The target is the large ribosomal subunit protein uL23 from Thermoprotei. Its site is made up of two helical stretches and the loops beside them, and the binder is an antibody Fv. Every structure and every change in binding described here is computed, not measured.

Target sequence: MSSPIRRFVLTEKALMLAERENKITLIVDRSATKKTIKDEVERLYGVKVSYVNTMITPRGEKKAVVKLAPEHNAFDLLSRLGLL

Starting antibody: VH: QVQLVQSGAEVKKPGASVKVSCKASGYTFTRDAVHWVRQAPGQGLEWMGYIITFRSSAKYNEKFKGKATMTSDTSASTAYMELSSLRSDDTAVYYCARLNLDTEDTEPYWGQGTTVTVSS VL: DIVMTQSPSTLSASVGDRVTITCKASQSVSKFLAWYQQKPGKAPKLLISDASTLQSGVPSRFSGSGSGTEFTLTISSLQPDDFATYFCQQHASSPRTFGQGTKLEIK

Here is the predicted structure of the unmutated complex.
Amino acid sequence: MSSPIRRFVLTEKALMLAERENKITLIVDRSATKKTIKDEVERLYGVKVSYVNTMITPRGEKKAVVKLAPEHNAFDLLSRLGLL
Amino acid sequence: QVQLVQSGAEVKKPGASVKVSCKASGYTFTRDAVHWVRQAPGQGLEWMGYIITFRSSAKYNEKFKGKATMTSDTSASTAYMELSSLRSDDTAVYYCARLNLDTEDTEPYWGQGTTVTVSS
Amino acid sequence: DIVMTQSPSTLSASVGDRVTITCKASQSVSKFLAWYQQKPGKAPKLLISDASTLQSGVPSRFSGSGSGTEFTLTISSLQPDDFATYFCQQHASSPRTFGQGTKLEIK
């Protein structure tokens, strides 16, 4: 079963959320739930997630904003994954 | 076409400072992390840190805290690294680099390097 | 800091040889390891990312393997353009760290 996570969003807004609010921004499968997204982020990236917010973009994609637990740093995660 | 073009070589005396520039072109600078890496003569590579360009938000290797200061100017698409209180063992080539592995944008790219020589 | 140790430090080989360079980490770096090639006076060039992913434009004679603490870079049939210094680099933990390098010389 493939991951519901499609890609990271690395726009200026997404990077500002990472710096200021310890959040990462993802595009996920339309069928993905907040629970599924939280579980998969924790499994794949070895972090703890405080909460997930989801929304549908104007292009019809599902976007997830994932707050990391305070013991993790969003920029450090992005750097470790080679996204920074 | 992505390019990182660094400022020219510098010769400094101990105790001076130097500011190396790294001008980006051919891509959107505002979504970038610019890394700095040094290489002393005949030596390996040392990662110094990175700066998130649109925020001027930097992460440093602890070894270089107090030695290096990273800044950026998004209107000029330029990242800077200033080295203070130079010593002879700061003599090295200093590279700026994009180390982003995201295949949607460009491949990783390095500047040409800036040689900083510190001698009495 | 995670210490990356390469072996050998210098390797002499002939065109057509198969060569292997090893990189050992002082603690697990999972798959977050890259291989770079550097020629004199030039910036490093990325060859392999995430231990085994060959970069676009890199010849298929280059391959990488490993996970955790031990990694290898293999050149299956050495070409004249391959004489250079090779570095591994981990990005699993801050600070990023490089191996000390392996100089590949013509025999």

The site's helical residues are E12, L15, M16, E19, F75, D76, S79, R80 and L81, and its loop residues are L10, T11, G82, L83 and the terminal L84. Target residues carry no prefix, while antibody residues take H: (heavy) or L: (light) and are numbered sequentially along each chain. Each candidate is compared with the baseline, the best design so far.

Problem. H:L101 in CDR-H3 rests against G82, and their backbones share a hydrogen bond. Is the H:L101->Q candidate a tighter or a looser binder than the baseline?

Solution. Looser, by prediction. No reliable pose emerges, so its contacts are unknown. Polar glutamine may be harder to bury against this loop than leucine.

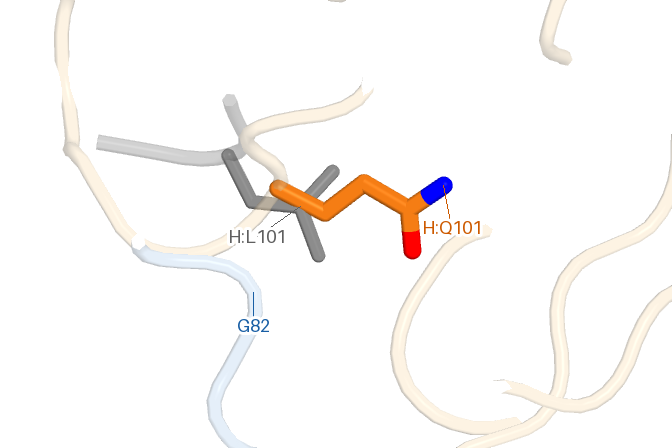
H:L101->Q near G82, laid onto the baseline pose, with the old side chain gray, the new one orange and target residues blue. Throughout, dashed lines are the polar contacts of just the one model drawn; some don't hold up in repeat predictions, and the text doesn't count them.

Problem. L:R96 in CDR-L3 hydrogen-bonds to the backbone of L84. For binding, is L:R96->K an upgrade or a downgrade?

Solution. A predicted downgrade, with an uncertain pose. Lysine keeps the positive charge, so arginine's reach and broad hydrogen-bonding group probably matter.

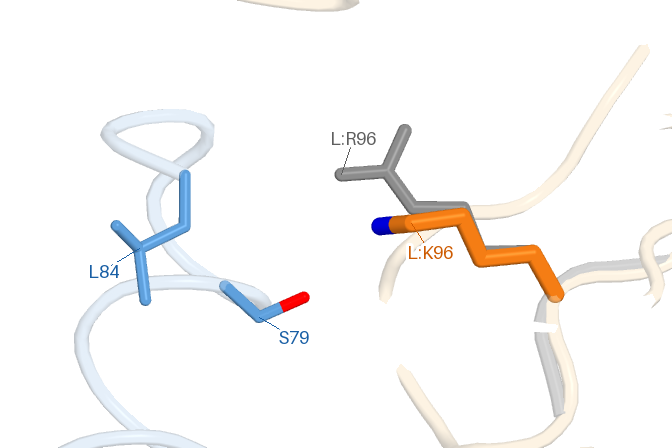
L:R96->K near S79 and L84, laid onto the baseline pose.

Problem. L:H91 in CDR-L3 hydrogen-bonds to the backbone of R80. Would L:H91->Y bind better or worse than the baseline?

Solution. Worse, as modelled. The antibody cannot be placed with confidence, but the larger tyrosine may be unable to reproduce histidine's bond.

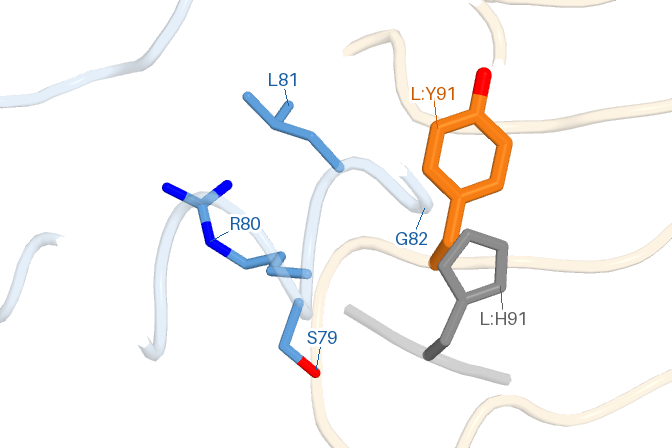
L:H91->Y with S79, R80, L81 and G82.

Problem. H:F54 in CDR-H2 lies against E12, L15 and M16. Does H:F54->H make a tighter or a looser binder?

Solution. It is predicted to be looser, and there is no dependable pose to inspect. A smaller, more polar ring likely suits the hydrophobic L15 and M16 less well.

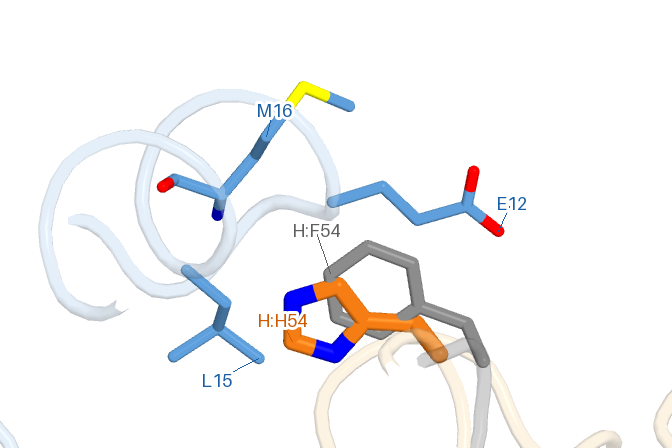
H:F54->H near E12, L15 and M16, laid onto the baseline pose.

Problem. H:R55 in CDR-H2 forms a salt bridge with E19 and sits near the like-charged R20. Is H:R55->I an upgrade or a downgrade?

Solution. A large predicted upgrade, and it becomes the baseline. Isoleucine packs against E19 and F75. Nonpolar contact and relief from repulsion by R20 appear to outweigh the loss of the salt bridge, along with H:H35's packing and L:R96's hydrogen bond at L84.

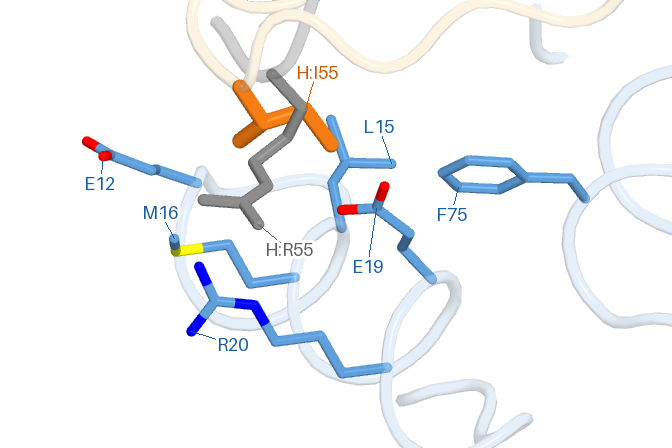
H:R55->I with E12, L15, M16, E19, R20 and F75.

Problem. L:A92 in CDR-L3 only grazes R80. Would L:A92->Y bind better or worse than the baseline?

Solution. Better, by prediction, and the substitution is kept. Tyrosine lies against R80 and hydrogen-bonds to it through its own backbone. The ring probably gives arginine's long side chain a surface that alanine cannot. Elsewhere, L:R96 regains its bond to L84, and H:I55 trades E19 for L15.

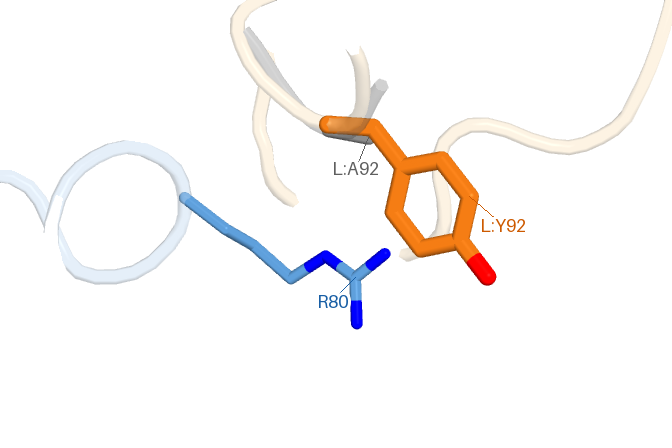
L:A92->Y beside R80.

Problem. L:H91 still bonds to the backbone of R80. Relative to the baseline, is L:H91->R tighter or looser?

Solution. Far looser, as computed. Arginine loses the bond and hardly meets R80, while H:L101 stops packing against G82. As with tyrosine, a longer side chain seems ill-suited to this spacing, and positive charge near R80 may add a penalty.

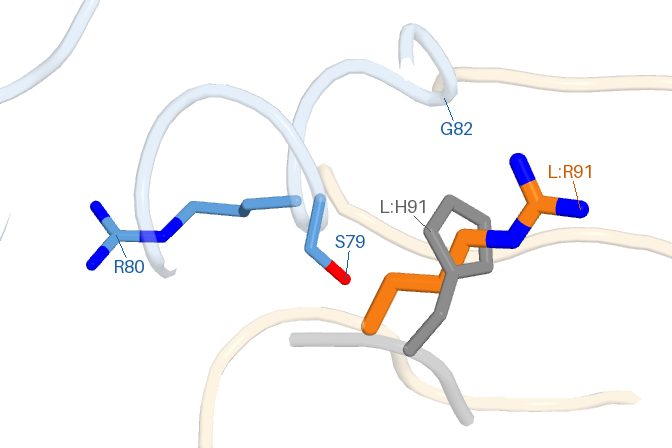
L:H91->R with S79, R80 and G82.

Problem. H:H35 in CDR-H1 now makes only marginal contact with L84. Is H:H35->V an upgrade or a downgrade?

Solution. A large predicted downgrade. Valine does pack against L84, but the pose shifts. Contacts form with F75 and L83, while H:I52 leaves L84, H:I55 leaves L15 and H:L101 loses its backbone bond to G82. Histidine may help position the surrounding loops despite touching little of the target.

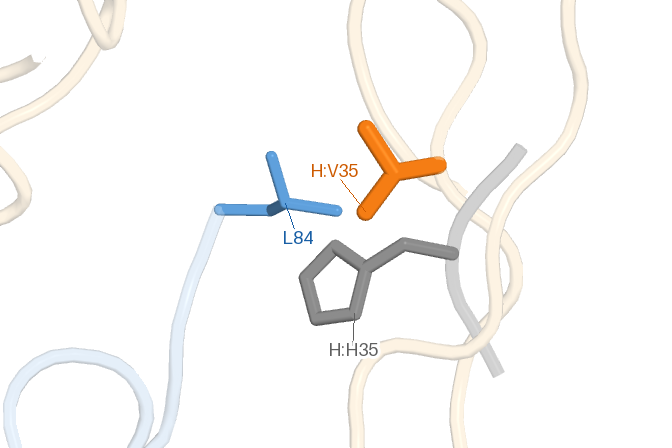
H:H35->V beside L84.

Problem. H:A33 in CDR-H1 touches L84, and H:S57 in CDR-H2 hydrogen-bonds to E19. Would H:A33->V together with H:S57->L bind better or worse than the baseline?

Solution. Better, as modelled, and both are carried forward. Valine stays on L84, and leucine covers E19 and F75. H:I52 and H:F54 gain contact with L15, and H:K59 forms a salt bridge with E19, although H:L101 lets go of G82. Fuller hydrophobic packing is a plausible reason, but neither substitution can be credited alone.

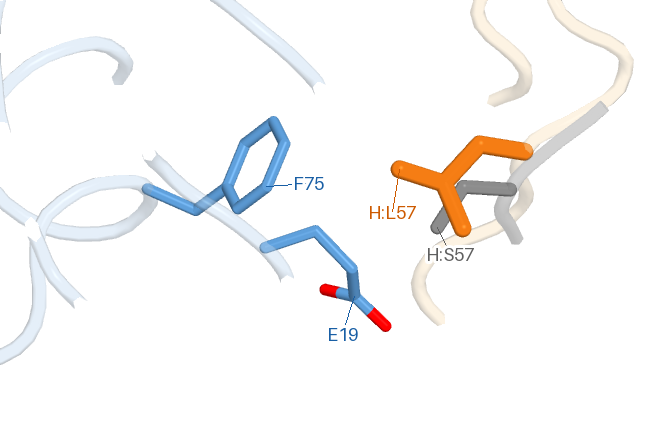
H:S57->L with E19 and F75.

Problem. H:Y50 in CDR-H2 sits against L84. Is the H:Y50->D candidate tighter or looser?

Solution. Looser, by prediction. Aspartate finds no lasting contact, and H:L101 loses its contact with L10. A short, charged side chain is probably a poor neighbour for the terminal leucine.

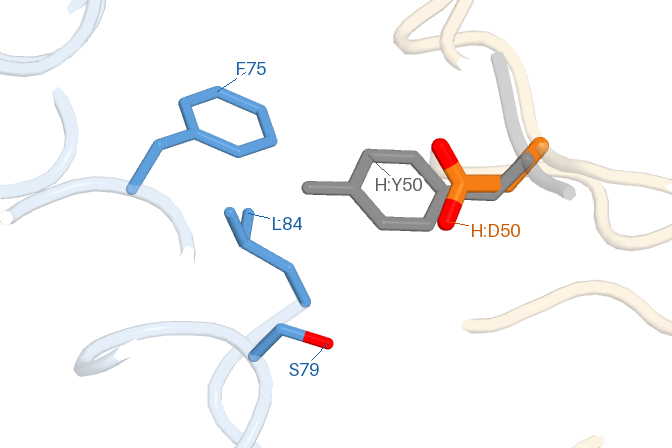
H:Y50->D with F75, S79 and L84.

Problem. In this baseline, H:R31 in CDR-H1 hydrogen-bonds to the backbone of L10. Is H:R31->Y an upgrade or a downgrade?

Solution. A steep predicted downgrade. Tyrosine has no consistent partner on the target. H:F54 and L:H91 gain contacts, but in CDR-H3, H:L99 loses L84 and H:L101 loses both L10 and L84. Arginine's bond may anchor this edge so that CDR-H3 can pack.

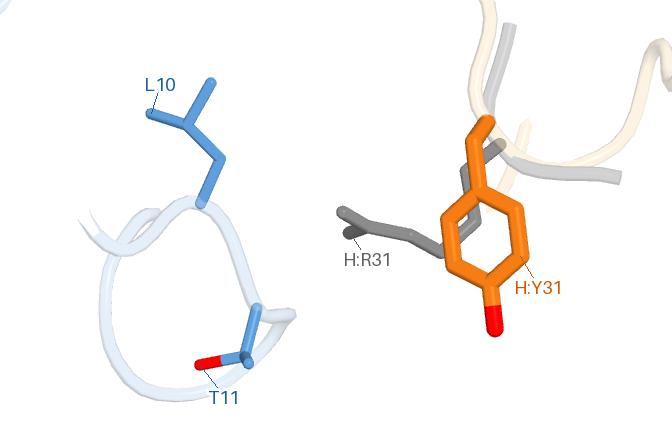
H:R31->Y with L10 and T11.

Problem. H:I55 now nestles against E12, L15 and M16. Would H:I55->L bind better or worse than the baseline?

Solution. Neither; predicted binding is about the same, so isoleucine stays. Leucine meets the same residues, though H:I52 slips off L15. Hydrophobic bulk seems to matter more here than where the side chain branches.

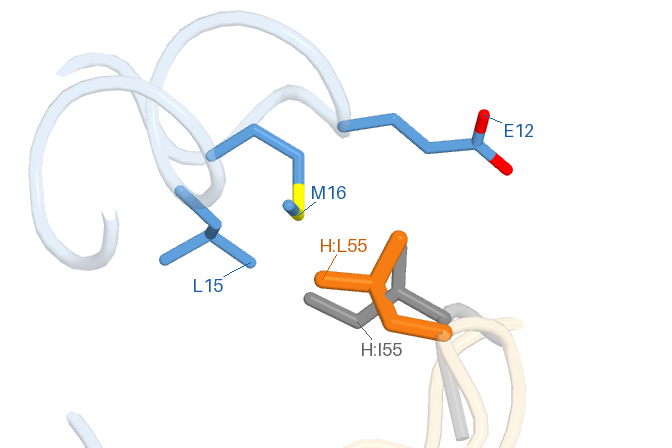
H:I55->L with E12, L15 and M16.

Problem. H:R31 bonds to the L10 backbone, and H:I52 in CDR-H2 touches L15, F75 and L84. Is a candidate with both H:R31->M and H:I52->W tighter or looser?

Solution. Far looser, as computed. Methionine lies against E12 and L15, and tryptophan against L15, M16, E19 and F75. The pose shifts, and although other contacts form, H:F54 comes off L15 and H:I55 off E12 and L15. The missing L10 bond, tryptophan's bulk or both could be responsible.

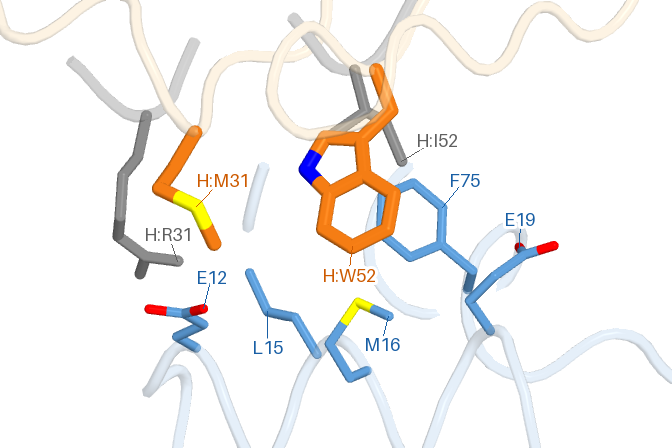
H:R31->M and H:I52->W with E12, L15, M16, E19 and F75, the baseline antibody laid onto the new pose.

Problem. H:I55->N replaces the isoleucine that contacts E12, L15 and M16. For binding, is it an upgrade or a downgrade?

Solution. A large predicted downgrade. Asparagine makes no stable contact. H:Y50 gains F75, but H:I52 loses L15 and L84, and H:L99 also loses L84. Since leucine is tolerated and has a similar shape, polarity is the likely cause.

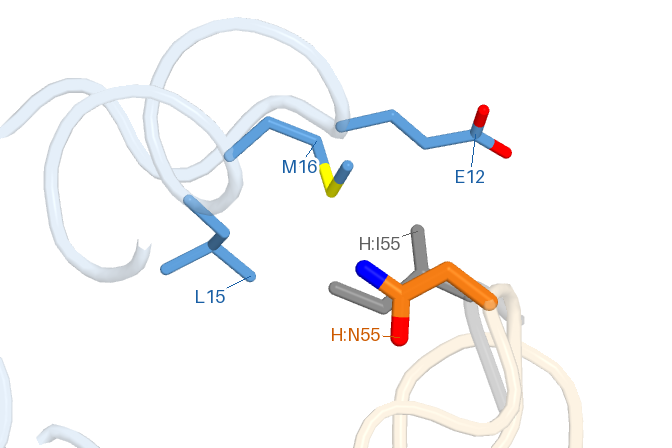
H:I55->N with E12, L15 and M16.

Problem. L:F32 in CDR-L1 leans on R80 and L81. Would L:F32->M bind better or worse than the baseline?

Solution. Neither; it is expected to bind about as well, and phenylalanine stays. Methionine keeps R80 but not L81, while L:H91 gains a hydrogen bond to the S79 backbone. These changes may offset each other.

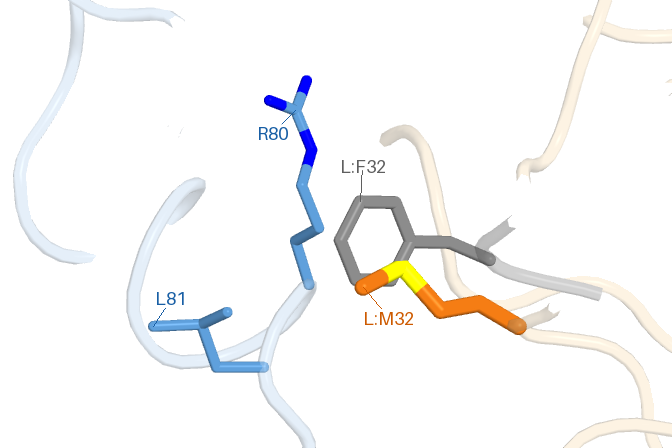
L:F32->M with R80 and L81.

The best design combines H:A33->V, H:R55->I, H:S57->L and L:A92->Y. It is predicted to bind far better than the starting antibody, and its interface is modelled with confidence.

Final antibody: VH: QVQLVQSGAEVKKPGASVKVSCKASGYTFTRDVVHWVRQAPGQGLEWMGYIITFISLAKYNEKFKGKATMTSDTSASTAYMELSSLRSDDTAVYYCARLNLDTEDTEPYWGQGTTVTVSS VL: DIVMTQSPSTLSASVGDRVTITCKASQSVSKFLAWYQQKPGKAPKLLISDASTLQSGVPSRFSGSGSGTEFTLTISSLQPDDFATYFCQQHYSSPRTFGQGTKLEIK

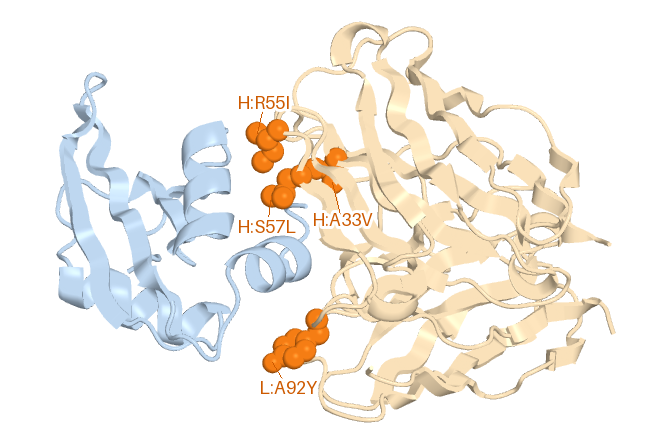
The whole final complex, with the target pale blue, the antibody pale orange and side chains that differ from the start as orange spheres.

The predictions favor a hydrophobic CDR-H2 surface over L15, M16 and F75, supplied by H:I52, H:F54, isoleucine or leucine at H:55, and H:L57, with H:K59 pairing with E19 alongside. Around the terminal L84 they favor nonpolar or aromatic packing from H:V33, H:Y50, H:L99 and H:L101. The support for H:V33 and H:L57 applies to them as a pair.

At R80, the preferred arrangement is tyrosine at L:92 with phenylalanine or methionine at L:32. The target's exposed backbone calls for specific hydrogen-bonding side chains: H:R31 for L10, L:H91 for R80, and L:R96 for S79 and L84.

The predictions argue against small polar or charged replacements at H:50, H:54 and H:55, arginine at H:55, larger side chains at L:91, and even the conservative lysine at L:96. They also favor keeping H:H35 and avoiding substitutions that gain local packing while shifting the rest of the interface.